Mutating a nanobody against a TonB family protein

The target is a TonB family protein from Hydrogenophaga, possibly a single domain of it: MKAITVVAPDYPKWISKVHSGSVLIRFTINPLGLVTGVTPRPDDNPELVRLMTEALETWRFEPPLRDGKPTSVRMNLPFRFAVQ

The starting nanobody, numbered sequentially like the target: QVQLQESGGGLVQPGGSLRLSCAASGFVSSILAVGWFRQAPGKEREFVAASLLILGRTNYADSVKGRFTISTDNAKNTVYLQMNSLNSGDTAVYYCAASLELSFKATLESDYNYWGQGTQVTVSS

This is the structural model for those sequences.
């Protein structure tokens, strides 16, 4: 499975001084390679979750295949937002 | 726990090439980003290259773009840095680094959780 379009969250320096840390986000890559079902942990920083979710919704992947047929893939990825 | 061990450093003439290796062991299945940093004597450690594994993105310091290539061999749990067209400014200790989290530029030391001990690269005429 390979990413085609990956746009970074809009995370400028002034936000990084107030909001930083990690978020763990579940999402699905559907058979068309689109991101759906973006689900953060309830206790993660809501501003970082918002920034990450906005970016994820624009991402595109090569359509995932199982035995040569289009399928969905569940992802559970930790994203790090470091102070700049 | 992740352990990283660099190898492949040495003495090379200007214009030469060298390939560094970084063997990863321990909890390697959770590594999401790898990188190379370098430190010349009397200078702060600086970013060289990074690979965001699942996202298929690589980043390079401007000073090495077009000359250095980061790559991985997942079967061997090994990260490589191919260094071509070397010059005296590339003389440094090179460090391999790994992160269990995705950071979009991966250019900062604070983006990485695990570090190797370093391998010396010396470019001299």
């Amino acid at each position: 499975m390979k990413a085609i379009t990956v746009v970074a969250p809009d995370y400028p320096k002034w936000i990084s001084k107030v909001h930083s840390g990690s978020v763990l986000i579940r999402f699905t890559i559907n058979p068309l390679g689109l991101v759906t079902g973006v689900t953060p942990r309830p206790d993660d920083n809501p501003e970082l979750v918002r920034l990450m979710t906005e970016a994820l919704e624009t991402w595109r992947f090569e359509p995932p295949l199982r035995d040569g047929k289009p399928t969905s893939v569940r992802m559970n990825l930790p994203f790090r937002f470091a102070v700049q | 726990q992740v352990q990283l061990q660099e190898s492949g450093g040495g003495l090379v003439q200007p214009g030469g090439s060298l390939r560094l290796s970084c063997a990863a062991s321990g909890f390697v299945s959770s590594i999401l980003a790898v990188g190379w940093f370098r430190q010349a004597p009397g200078k702060e450690r600086e970013f060289v290259a990074a690979s965001l594994l699942i996202l298929g993105r690589t980043n390079y310091a401007d000073s090495v773009k077009g000359r250095f290539t980061i790559s991985t061999d997942n079967a061997k749990n090994t990260v490589y840095l191919q260094m071509n067209s070397l010059n005296s400014g590339d003389t440094a200790v090179y460090y391999c680094a790994a992160s269990l989290e995705l950071s979009f530029k991966a250019t900062l030391e604070s983006d990485y959780n695990y570090w190797g001990q370093g391998t010396q690269v010396t470019v001299s005429s």

Every structure and effect described here comes from a computed prediction, not a measurement.

1. If we make K105->Q in the binder, do we lose predicted affinity? No, we gain it, and this mutant becomes the running best. Neither the lysine nor the glutamine at this CDR3 position holds a steady contact with the target here, so the contacts leave the gain unexplained.

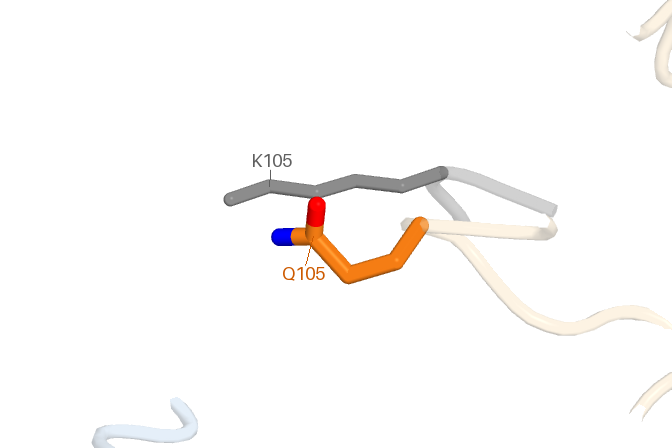
K105->Q, with the old side chain gray and the new one orange; target residues are blue in close-ups, though none is near enough to draw here. In every panel, a dashed line is a polar contact in that particular model; the text counts only contacts that most of the models share.

2. How would you characterise the impact of L102->G on the bound state? The modelled bound state is greatly destabilised, so we keep leucine. From CDR3, L102 rests against target L77 and F79, while its backbone hydrogen-bonds to that of target P78 and R80. With glycine, the binder cannot be placed reliably. Losing the side chain probably both uncovers a hydrophobic patch and loosens the backbone that pairs with this target strand.

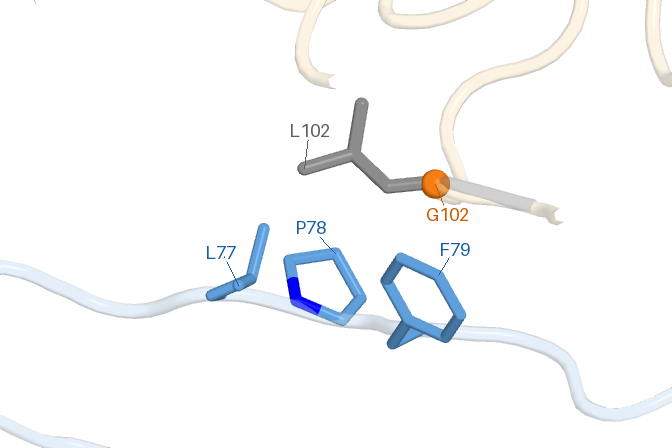
L102->G beside target L77, P78 and F79.

3. True or false: the mutant with I54->L and F104->G would outperform the running best in binding the target. False, it is predicted to underperform badly, and we drop it. I54 in CDR2 touches target L77, and F104 in CDR3 sits among target A8, P9, M52, W59 and F79. The mutant has no dependable binding arrangement. Removing the ring from that hydrophobic pocket is the likelier cause, though the two mutations are not separated.

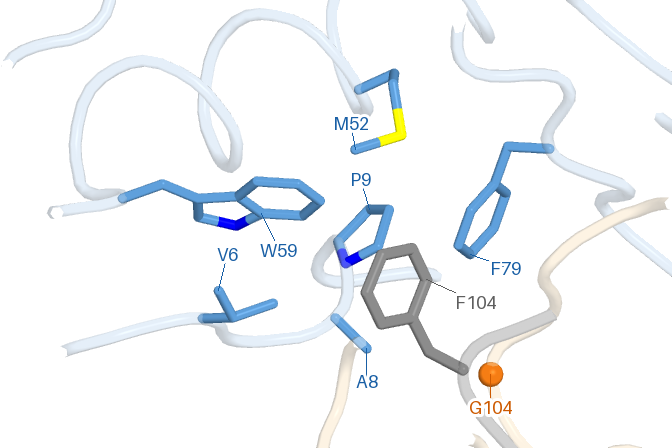
F104->G among target V6, A8, P9, M52, W59 and F79.

4. Would ordering E101->D with L108->I give us a better binder than we have now? No, the prediction is a worse one, so neither CDR3 mutation stays. E101 hydrogen-bonds to target S22 and forms a salt bridge with target R80. Aspartate still lies against target P78 and R80 but makes neither polar link, presumably because it is one carbon shorter. Binder position 108 also loses its faint contact with target A82 and V83, which may contribute.

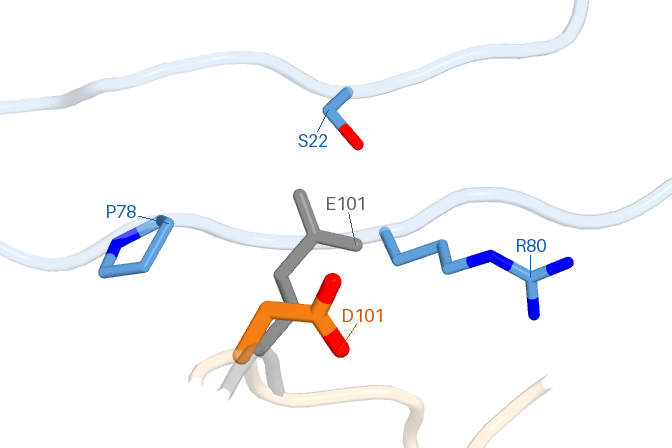
E101->D with target S22, P78 and R80.

5. Is S30->R expected to increase the binder's affinity for the target? No, essentially no change is expected, and serine stays. Neither residue at this CDR1 position engages the target steadily, so the added charge seems to find no partner.

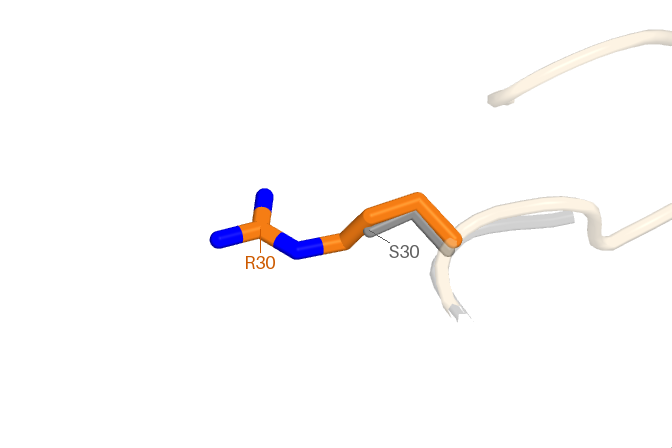
S30->R, with no target residue close enough to show.

6. Is the interaction likely to be reinforced by L32->I and L102->H? No, it is predicted to be severely undermined, and both leucines remain. L32 in CDR1 leans on target L77 and P78, next to where binder L102 covers target L77 and F79. The mutant yields no trustworthy placement. Polar histidine plausibly suits this greasy surface poorly, but the differently branched isoleucine could share the blame.

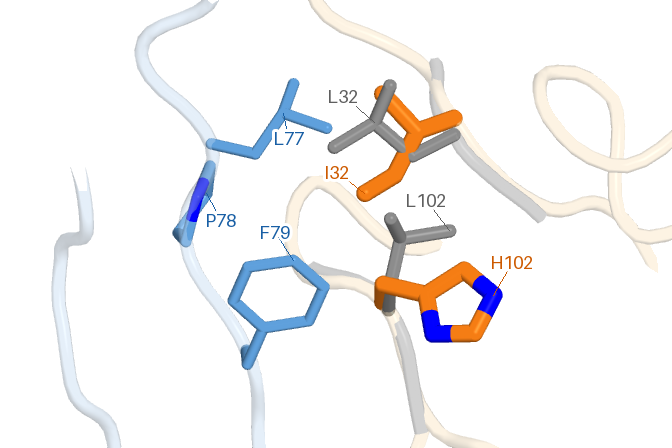
L102->H and L32->I around target L77, P78 and F79.

7. If we make L55->I and S110->F, do we lose affinity? Yes, predicted affinity falls steeply, and the running best stands. Position 55 in CDR2 still meets target V6 and W59, and position 110 in CDR3 keeps its backbone hydrogen bond to target R80. However, binder I54 and L102 both lose contact with target L77. The new shapes may shift the loops off that residue, though we cannot say which mutation is responsible.

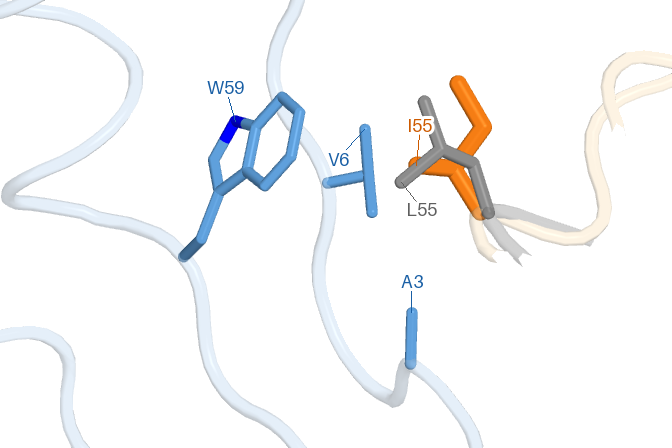
L55->I near target A3, V6 and W59.

8. What do G56->D and N113->D do to the bound state? They stabilise it in the prediction, and both join Q105 in the running best. Position 56 in CDR2 has no steady target contact before or after. In CDR3, D113 forms a salt bridge with target R80, where asparagine had no partner. Binder D111 trades its own salt bridge with that arginine for a backbone hydrogen bond, while binder L32 and L102 lose contact with target L77. The new charge pairing plausibly helps, but it is not tested alone.

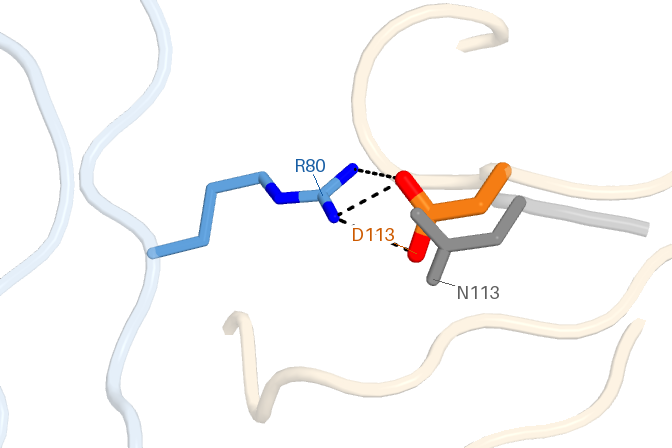
N113->D next to target R80.

9. True or false: Q105->L with S110->E would bind better than the running best. False, the computed binding is far weaker, and we discard the pair. By now binder Q105 both touches and hydrogen-bonds to target Q84; leucine keeps the touch but cannot make the bond. Binder E110 retains the backbone hydrogen bond to target R80. The lost polar link, the added charge or both may account for the fall.

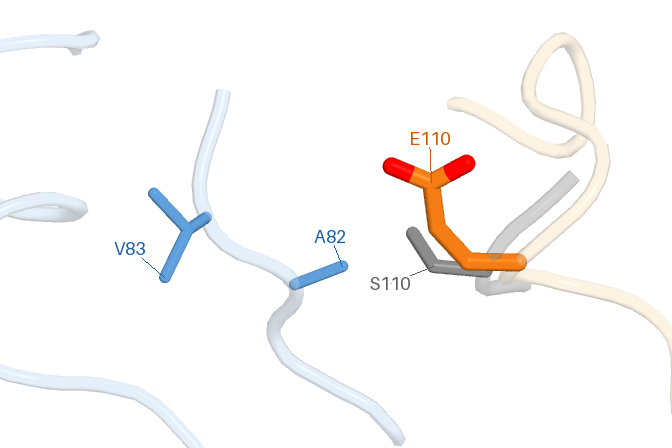
S110->E beside target A82 and V83.

10. Would ordering Q105->N with Y112->Q get us a better binder? No, a worse one is predicted, so we pass. The shorter asparagine only grazes target Q84, losing the hydrogen bond, while binder position 112 brushes target R80 either way. Binder S110 loses its backbone bond to that arginine, binder I54 moves from target L77 to M75, and binder L102 regains target L77. Together with the leucine mutant, this suggests that position 105 needs both reach and polarity, though neither mutant isolates it.

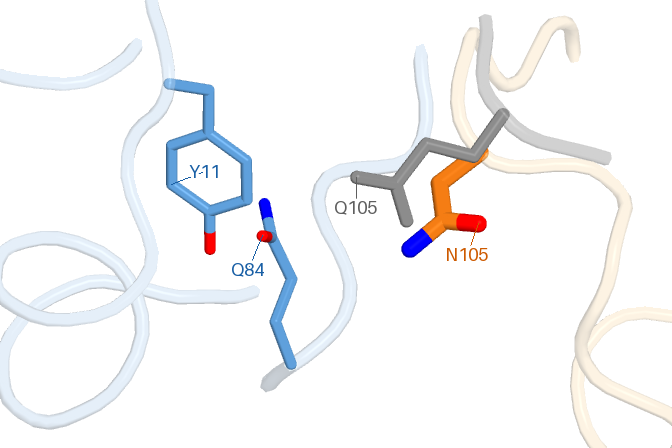
Q105->N with target Y11 and Q84.

11. Are D56->L and E101->W expected to increase affinity? No, a large decrease is expected, and neither is kept. Binder L56 gains contact with target K2, W101 spreads over target S22, P78, F79 and R80, and binder L102 regains target L77. Yet the glutamate's hydrogen bond and salt bridge are gone. As with aspartate, losing those links may be the cost, and extra packing does not appear to repay it.

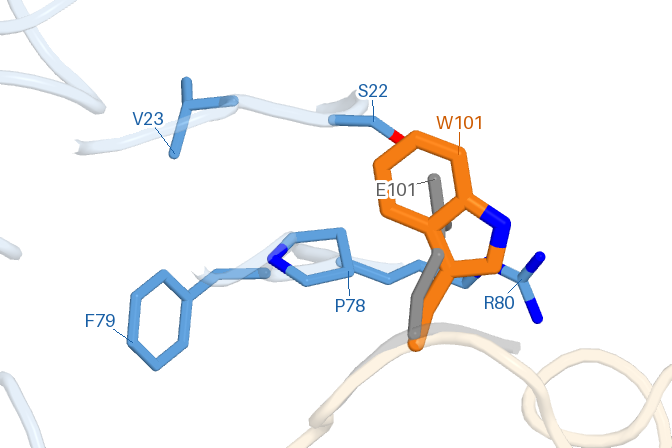
E101->W against target S22, V23, P78, F79 and R80.

12. Is the interaction likely to be reinforced by L100->R and D111->V? Yes, it is predicted to be greatly reinforced, and both CDR3 mutations enter the running best. Their own contacts hardly change: position 100 skims target P78, and position 111 keeps its backbone hydrogen bond to target R80. Nearby, binder S103 now lies against target R80 and hydrogen-bonds to its backbone, and binder L102 recovers target L77, although binder F104 leaves target M52. The loop may be settling more snugly along the target strand.

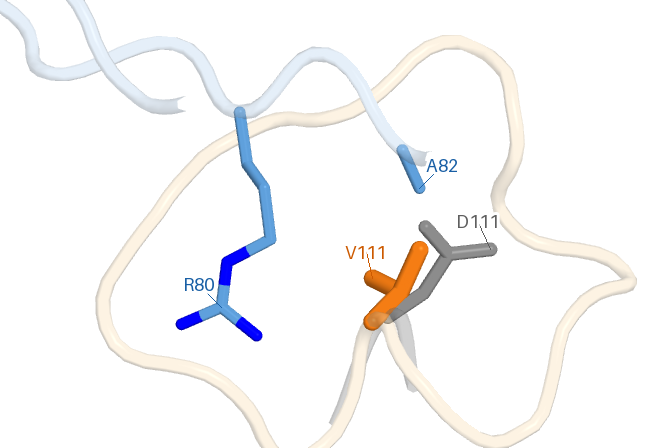
D111->V near target R80 and A82.

13. If we make Y112->W, do we lose affinity? No, predicted affinity is about the same, and tyrosine stays. Its faint contact with target R80 disappears with tryptophan. Elsewhere, binder L55 gains target F61, binder Q105 shifts its packing from target Q84 to A82, and binder S103 packs less against target R80. Binder R57 swaps a hydrogen bond to target V6 for packing. These exchanges seem to cancel.

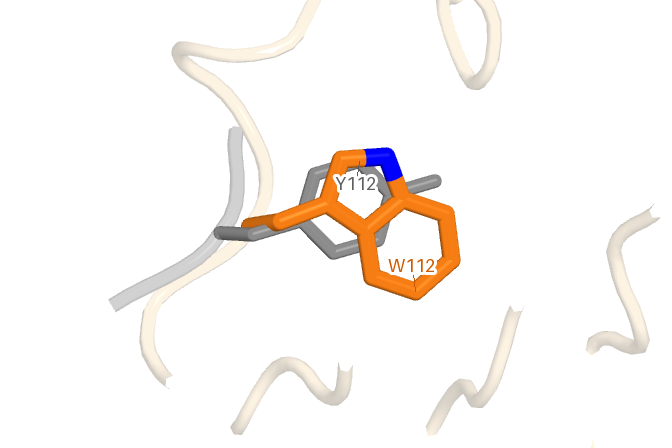
Y112->W, with no target residue within drawing range.

14. How would you characterise the impact of R100->I? The modelled bound state is practically unaltered, so we retain arginine. Both side chains merely skim target P78. A positive charge thus seems unnecessary here, which hints, without proving, that D111->V mattered more in the earlier pair.

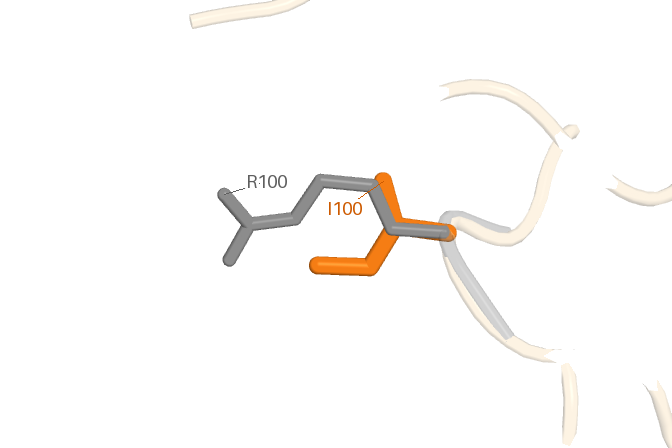
R100->I, with no target residue near enough to appear.

15. True or false: I54->W with F104->I would outperform the running best. False, it is predicted to bind far worse, and we set it aside. Binder W54 reaches target F27, F61 and M75 as well as L77. Binder I104 keeps target A8, P9 and F79 but loses V6 and W59. Binder R57 also loses its hydrogen bond to target V6, and binder Q105 and L108 stop resting on target Q84. Like glycine, isoleucine may underfill the pocket, although position 54 changes in both mutants.

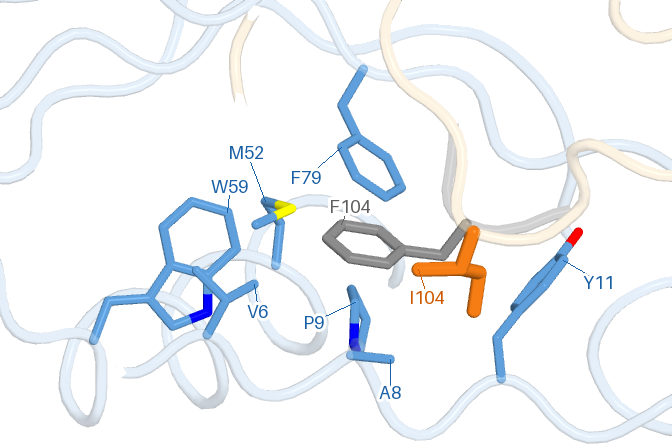
F104->I among target V6, A8, P9, Y11, M52, W59 and F79.

16. Would ordering I54->V with V111->L give us a better binder? No, we expect a worse one, and the running best holds. Where I54 sits firmly on target L77, the smaller valine only brushes target M1, M75 and L77. Binder L111 presses on target R80 in place of the backbone hydrogen bond, and binder D113 loses its salt bridge. Binder L108 also leaves target Q84. Thinner packing and a disturbed arginine site could each contribute.

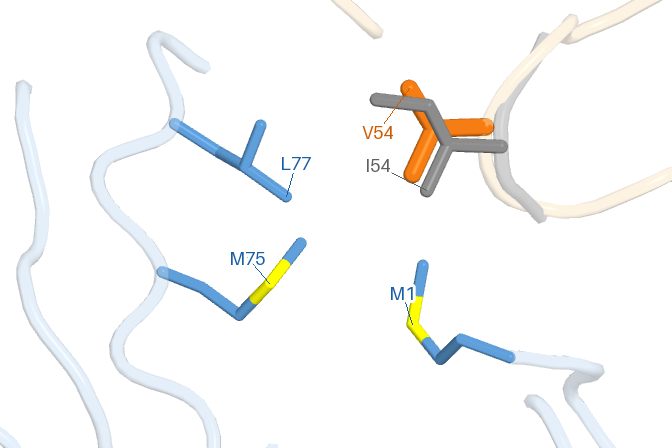
I54->V beside target M1, M75 and L77.

The best design overall is mutant 12, which carries G56->D, L100->R, K105->Q, D111->V and N113->D. It has a confidently modelled interface and is predicted to bind far better than the start: QVQLQESGGGLVQPGGSLRLSCAASGFVSSILAVGWFRQAPGKEREFVAASLLILDRTNYADSVKGRFTISTDNAKNTVYLQMNSLNSGDTAVYYCAASRELSFQATLESVYDYWGQGTQVTVSS

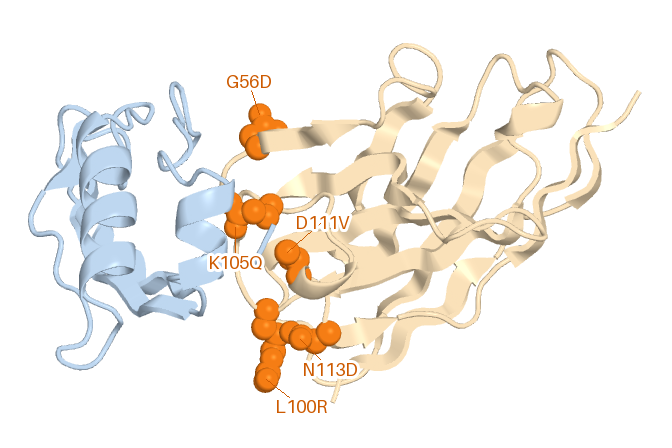
The final complex, with the target pale blue, the binder pale orange and side chains that differ from the start as orange spheres.

What, then, does this target want? The predictions favor a CDR3 that pairs with the target strand from L77 to R80, with leucine at binder position 102 and phenylalanine at 104 filling the pocket by target W59 and F79. Binder L32, I54 and L55 supply the surrounding hydrophobic contacts.

Around target R80, they favor a binder with a long acidic side chain at 101, aspartate at 113, and hydrogen bonds from S103 and the backbones of S110 and V111. Glutamine at binder 105 suits the target's C-terminal end, while binder positions 30, 100 and 112 tolerate the single mutations tried.

The predictions disfavor mutants that shrink the hydrophobic anchors, make them polar, or trade hydrogen bonds and salt bridges for bulk, though most of that evidence comes from paired mutations.